User: A tryptophan on a loop stands out at this site on UPF0102 protein SAMN04488568_106120, from Alphaproteobacteria. I have a 64-residue minibinder for it.

The target: MTAPRRAAESRGRWAERLAMLWLSCKGYRLLDHRARTAAGEIDLVATRGDYLVFIEVKARRTLTAALESFGERQRRRIIRAASIWRARHRGFEHLHMRYDLFLVAAGRWPQHRRAAWIPETREALDLL

The starting binder: VSKEELKEFATFFLNLVFSAFDRGEIDEDEAEELLESLVKILKHPEKNEILIKAFLEVIREYRQ

Co-folded model of the target and the binder:
Amino acid sequence: MTAPRRAAESRGRWAERLAMLWLSCKGYRLLDHRARTAAGEIDLVATRGDYLVFIEVKARRTLTAALESFGERQRRRIIRAASIWRARHRGFEHLHMRYDLFLVAAGRWPQHRRAAWIPETREALDLL
Amino acid sequence: VSKEELKEFATFFLNLVFSAFDRGEIDEDEAEELLESLVKILKHPEKNEILIKAFLEVIREYRQ
């Protein structure tokens, strides 16, 4: 494993720990971390108020790279994984599902972007 | 937790709050609640040692 790859993995683990700490401070209750589903892995699952929140953590050298690394295919995969997660965990059916992004880049403070994406109409119908 | 560690934690936490407020991630009421929480933590650091040290580990890990 090269030094750039080790730095990227370390930044990812650091970003996830920071996200968990910051979300907890903001009143989120953490439900799961690196949750595995048949449709893929979800970085963080949390709840606050009327929301069941699925958070993707992106840590890159620049904010542009972090945003560019988060494409349509990954967004759809997380939406499917979130549906599976909710089906497996009874008691959350009454909450509104929300998909958040937690961004970390060098030289910038972390950013938690609430409701960073929503299911397309077709995706929502397919998940029913 | 030393005085230097507490200052390091408080500085990082304050920057998180102000940065989040400036970006619109949190509103004025949310920012106030977080600052009040910080004040409570700083008044009784011995009761919040686990939280303070968890932040310090994150801060220091990034700098390495």
């Amino acid at each position: 494993m090269t030094a750039p790859r080790r730095a990227a993995e370390s930044r990812g683990r650091w970003a996830e720990r920071l996200a968990m700490l910051w979300l907890s401070c903001k009143g989120y209750r953490l439900l799961d971390h690196r949750a595995r589903t048949a449709a893929g892995e979800i970085d963080l699952v949390a709840t606050r108020g009327d929301y069941l929140v699925f958070i993707e953590v992106k840590a890159r050298r620049t904010l542009t790279a972090a945003l560019e690394s988060f494409g349509e295919r990954q967004r759809r995969r997380i939406i499917r994984a979130a549906s599976i997660w909710r089906a497996r965990h009874r008691g959350f059916e009454h909450l509104h599902m929300r998909y958040d992004l937690f961004l970390v880049a060098a030289g910038r403070w972390p950013q938690h972007r609430r409701a960073a994406w929503i299911p397309e109409t077709r995706e929502a119908l397919d998940l029913l | 937790v030393s005085k230097e560690e507490l200052k390091e934690f408080a500085t990082f936490f304050l920057n998180l709050v102000f940065s989040a407020f400036d970006r619109g991630e949190i509103d004025e009421d949310e920012a106030e609640e977080l600052l009040e929480s910080l004040v409570k933590i700083l008044k009784h650091p011995e009761k919040n040692e686990i939280l303070i040290k968890a932040f310090l580990e994150v801060i220091r890990e990034y700098r390495q």

How do they meet?

Reply: Every structure and binding effect here is computed, and none is measured. That tryptophan is the target's Trp109, which lies against Phe12, Asn15, Leu16 and Ser19 of the binder's first helix. The binder's third helix covers target Trp14, Leu18 and Leu21, while binder glutamates pair with nearby positive charges. Each step changes the best design so far, which I call the template.

User: The first step puts methionine in place of Glu30. True or false: it binds about as well as the template?

Reply: False; predicted binding is far worse. Glu30, on the binder's second helix, forms salt bridges with target Arg48 and Arg114. With methionine, no reliable bound arrangement emerges, probably because a neutral side chain cannot pair with those charges.

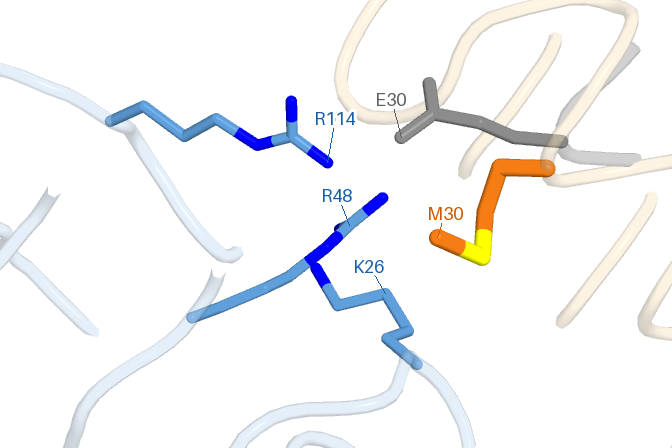
Methionine (orange) in place of Glu30 (gray) is overlaid on the template's pose, with target Lys26, Arg48 and Arg114 in blue. Throughout, dashed lines are the polar contacts of just the one model drawn; the description keeps to bonds found in a majority of the models.

User: Where does arginine in place of Ala54 land relative to the template?

Reply: Far below it in predicted binding. Ala54, on the third helix, rests against target Leu21, and the variant cannot be placed with confidence. A long, charged side chain seems a poor partner for that nonpolar spot.

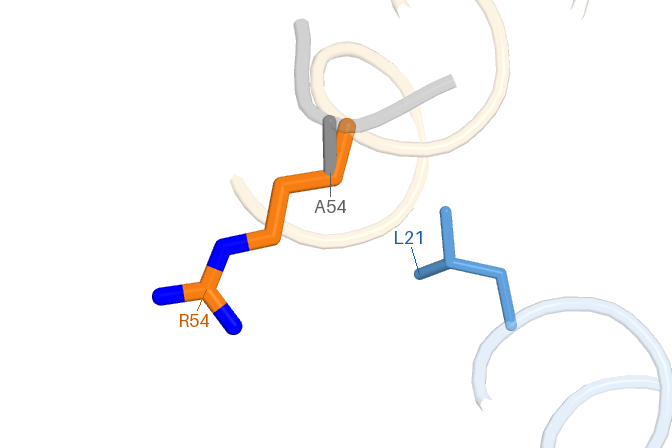
Arginine in place of Ala54 is shown with target Leu21.

User: I'm considering ordering proline in place of Ser19. Does it bind better or worse?

Reply: Worse; modelled binding drops steeply. Ser19 lies against target Trp109, and with proline the binder's placement becomes uncertain. Proline lacks the backbone hydrogen that a helix uses for bonding, so it may distort the stretch that holds this tryptophan.

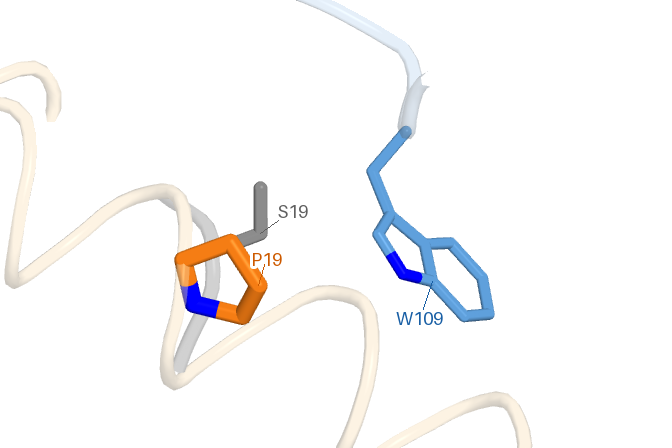
Proline in place of Ser19 is overlaid on the template's pose beside target Trp109.

User: Suppose I claim that tryptophan in place of Glu30 leaves binding about equal. Is that true?

Reply: No, it is predicted to bind far worse. Where glutamate bridges target Arg48 and Arg114, tryptophan yields no convincing complex. An aromatic ring can stack against arginine, but here that apparently cannot replace a negative charge.

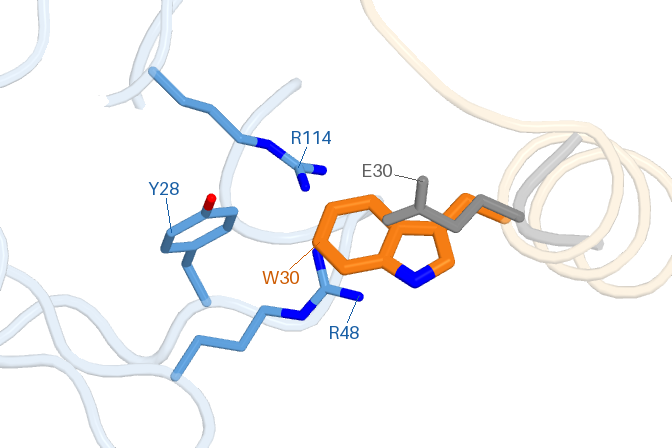
Tryptophan in place of Glu30 is overlaid on the template's pose near target Tyr28, Arg48 and Arg114.

User: How does tryptophan in place of Ala54 rank against the template?

Reply: Far lower, by prediction. Alanine fits against target Leu21, whereas the variant has no dependable docking position. Tryptophan is largely nonpolar, so the likely trouble is the size and rigidity of its rings.

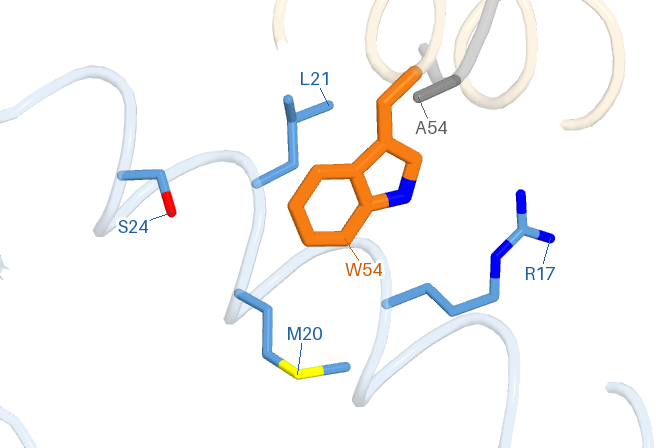
Tryptophan in place of Ala54 is shown with target Arg17, Met20, Leu21 and Ser24.

User: Would histidine in place of Glu30 be a better or worse one to order?

Reply: Worse, with a large expected loss of binding. Again the complex is uncertain. Histidine is polar but mostly neutral, which suggests that target Arg48 and Arg114 need an opposite charge and that polarity alone falls short.

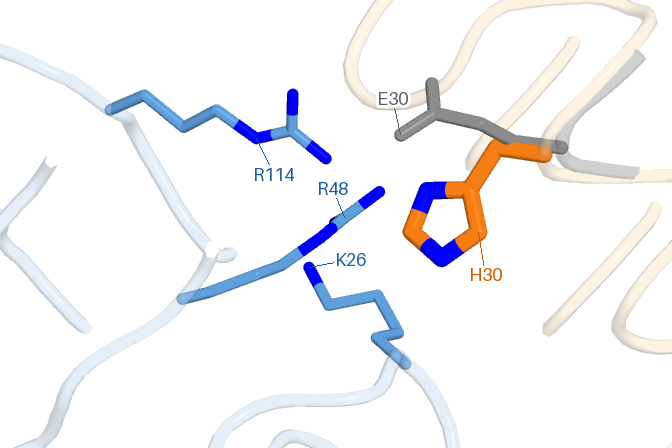
Histidine in place of Glu30 is overlaid on the template's pose near target Lys26, Arg48 and Arg114.

User: Tryptophan in place of Val58 binds much like the template. True or false?

Reply: False; computed binding is far weaker. Val58, on the third helix, nestles among target Trp14, Arg17, Leu18 and Leu21, and its backbone hydrogen-bonds to Trp14. The variant gives no trustworthy fit, plausibly because a space suited to valine cannot hold tryptophan.

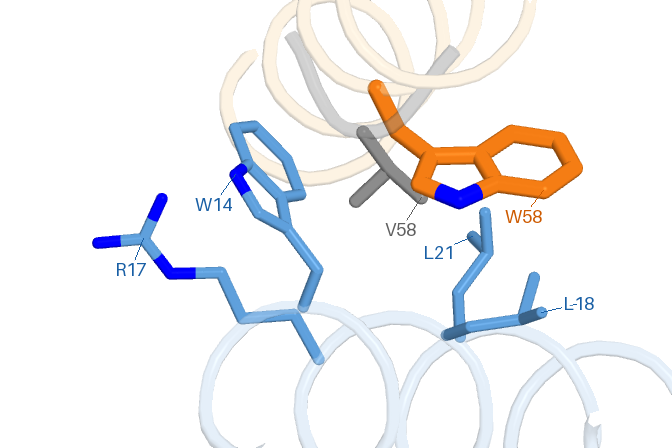
Tryptophan in place of Val58 is shown with target Trp14, Arg17, Leu18 and Leu21.

User: Where does leucine in place of Ala54 come out?

Reply: Far above the template in predicted binding, so it becomes the new template. Leucine keeps the contact with target Leu21. Elsewhere, binder Leu34 now reaches target Trp22, and binder Glu61 meets target Trp14. Leucine may fill the space better than alanine, without arginine's charge or tryptophan's bulk, letting the wider interface settle.

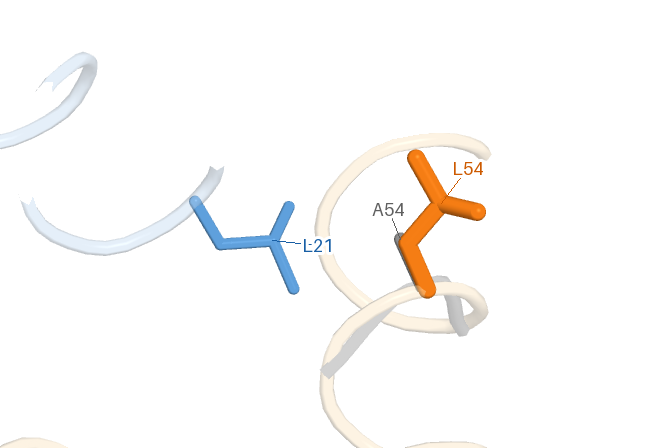
Leucine in place of Ala54 is shown with target Leu21.

User: If I order glycine in place of Glu25, should I expect better or worse binding?

Reply: Expect far worse. From a binder loop, Glu25 forms a salt bridge with target Lys26, hydrogen-bonds to target Trp22 and the backbone of His112, and leans on His112. With glycine, the binding geometry is unresolved. Losing that side chain probably removes an anchor, and may also loosen the loop.

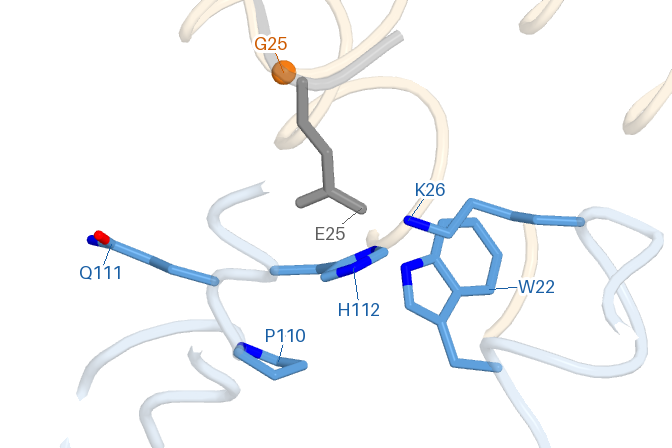
Glycine in place of Glu25 is overlaid on the template's pose with target Trp22, Lys26, Pro110, Gln111 and His112.

User: Is it true that phenylalanine in place of Leu16 roughly matches the template?

Reply: No; its modelled binding is far poorer. Leu16 tucks between target Trp22, Trp109 and Pro110, and the variant finds no clear seat on the target. Both side chains are hydrophobic, so I infer that shape matters, with a broad, flat ring fitting badly.

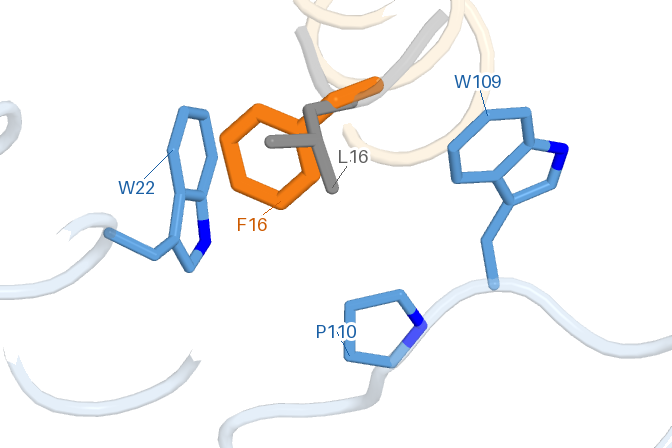
Phenylalanine in place of Leu16 is overlaid on the template's pose with target Trp22, Trp109 and Pro110.

User: Where does lysine in place of Glu36 stand?

Reply: Above the template in predicted binding, and the change is carried forward alongside Leu54. Neither residue at this second-helix position keeps a lasting contact with the target, so the contacts don't explain the gain. Lysine might ease repulsion within this acidic stretch of the binder.

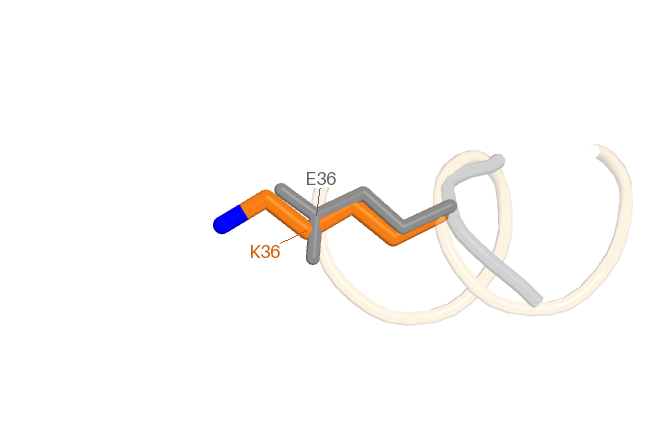
Lysine in place of Glu36 is shown with no target residue close enough to draw.

User: I'm weighing an order for asparagine in place of Arg23. Better or worse?

Reply: Neither; predicted binding is about the same, and the template keeps arginine. Arg23, on the first helix, hydrogen-bonds to the backbone of target Pro110 and lies along Gln111. Asparagine only grazes them, while binder Phe13 gains contact with target Trp22. The hydrogen bond therefore seems dispensable, or its loss is offset.

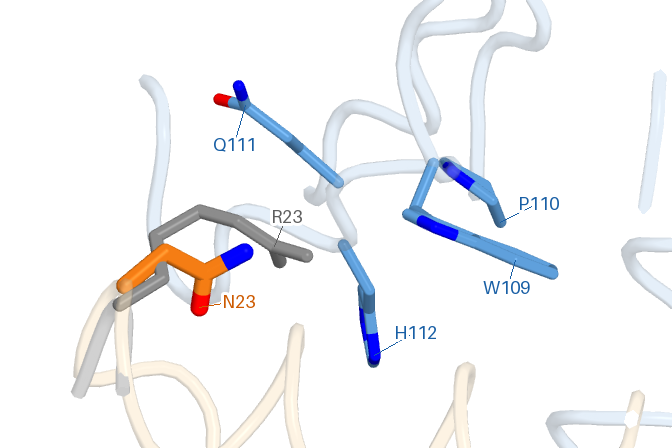
Asparagine in place of Arg23 is shown with target Trp109, Pro110, Gln111 and His112.

User: My claim is that valine in place of Glu32 makes little difference. True or false?

Reply: False; it is computed to bind far worse. Neither side chain consistently touches the target, and binder Phe13 gains contact with target Trp22, so the contacts leave the loss unexplained. Valine favors helices less than glutamate does and might unsettle the second helix.

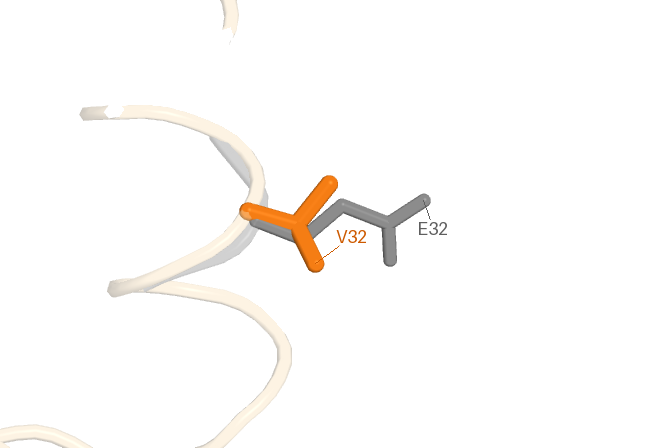
Valine in place of Glu32 is shown with no target residue near enough to draw.

User: Does leucine in place of Arg23 land above, below or level with the template?

Reply: Below it, in the predictions. Leucine still touches target Gln111 but loses the hydrogen bond to Pro110, and binder Phe13 again meets target Trp22. Since asparagine gives up the same bond without evident cost, this position may simply prefer a polar side chain.

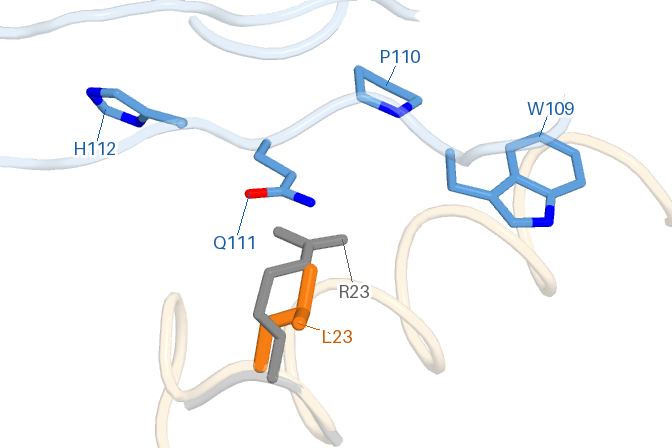
Leucine in place of Arg23 is shown with target Trp109, Pro110, Gln111 and His112.

User: Would ordering tryptophan in place of Glu61 get me a stronger or weaker binder?

Reply: Weaker, as modelled. Glu61, on the third helix, touches target Trp14 and forms a salt bridge with Arg17. Tryptophan spreads over target Arg11, Trp14, Ala15 and Val104, and binder Glu57 reaches Trp14. But the salt bridge goes, and Trp14 loses both its hydrogen bond to binder Val58 and its contact with binder Tyr62. The added surface apparently fails to repay those losses.

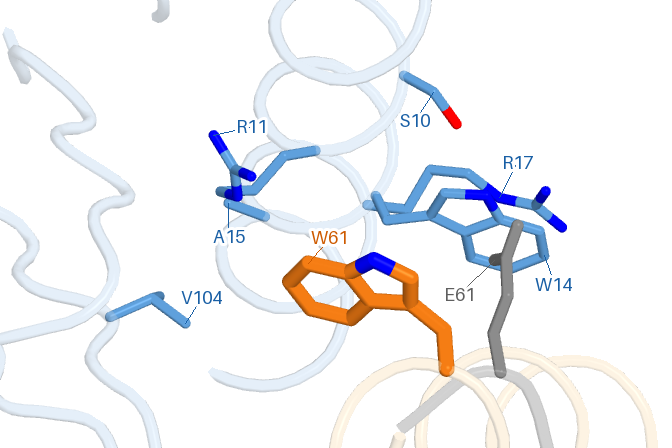
Tryptophan in place of Glu61 is shown with target Ser10, Arg11, Trp14, Ala15, Arg17 and Val104.

User: True or false: leucine in place of Glu61 is on par with the template?

Reply: False; predicted binding falls. Leucine stays against target Trp14 but cannot pair with target Arg17. Binder Glu57 takes over that salt bridge, yet the hydrogen bond from the Val58 backbone to Trp14 disappears. Both replacements lose this bond, suggesting that Glu61 helps keep the local geometry aligned.

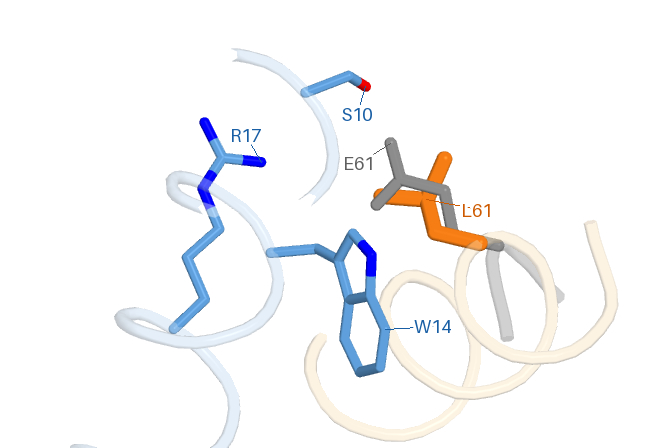
Leucine in place of Glu61 is shown with target Ser10, Trp14 and Arg17.

User: Which design is best overall?

Reply: The one with leucine in place of Ala54 and lysine in place of Glu36. It is predicted to bind far better than the start, and its interface is modelled with confidence.

Its sequence: VSKEELKEFATFFLNLVFSAFDRGEIDEDEAEELLKSLVKILKHPEKNEILIKLFLEVIREYRQ

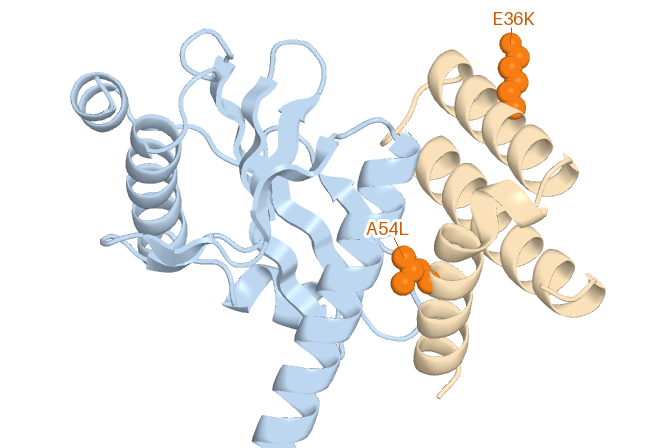
The final complex shows the target in pale blue and the binder in pale orange, with Leu54 and Lys36 as orange spheres.

User: So what does this target want from a binder?

Reply: The predictions favor medium-sized nonpolar side chains at the tight spots: binder Leu16 between target Trp22 and Trp109, Leu54 against target Leu21, and Val58 beside target Trp14 and Leu18. Binder Phe12, Phe13, Leu34 and Phe55 extend that surface, though no step tests them.

Around this core, they favor glutamates: binder Glu25 for target Lys26, Trp22 and His112, Glu30 for target Arg48 and Arg114, and Glu61 for target Arg17. Binder position 23 does better with a polar residue. Away from the interface, lysine is preferred at 36 and glutamate over valine at 32.

They argue against replacing the interface glutamates with neutral residues, putting bulky rings at 16, 54 or 58, placing arginine at 54, or interrupting the first helix with proline at 19.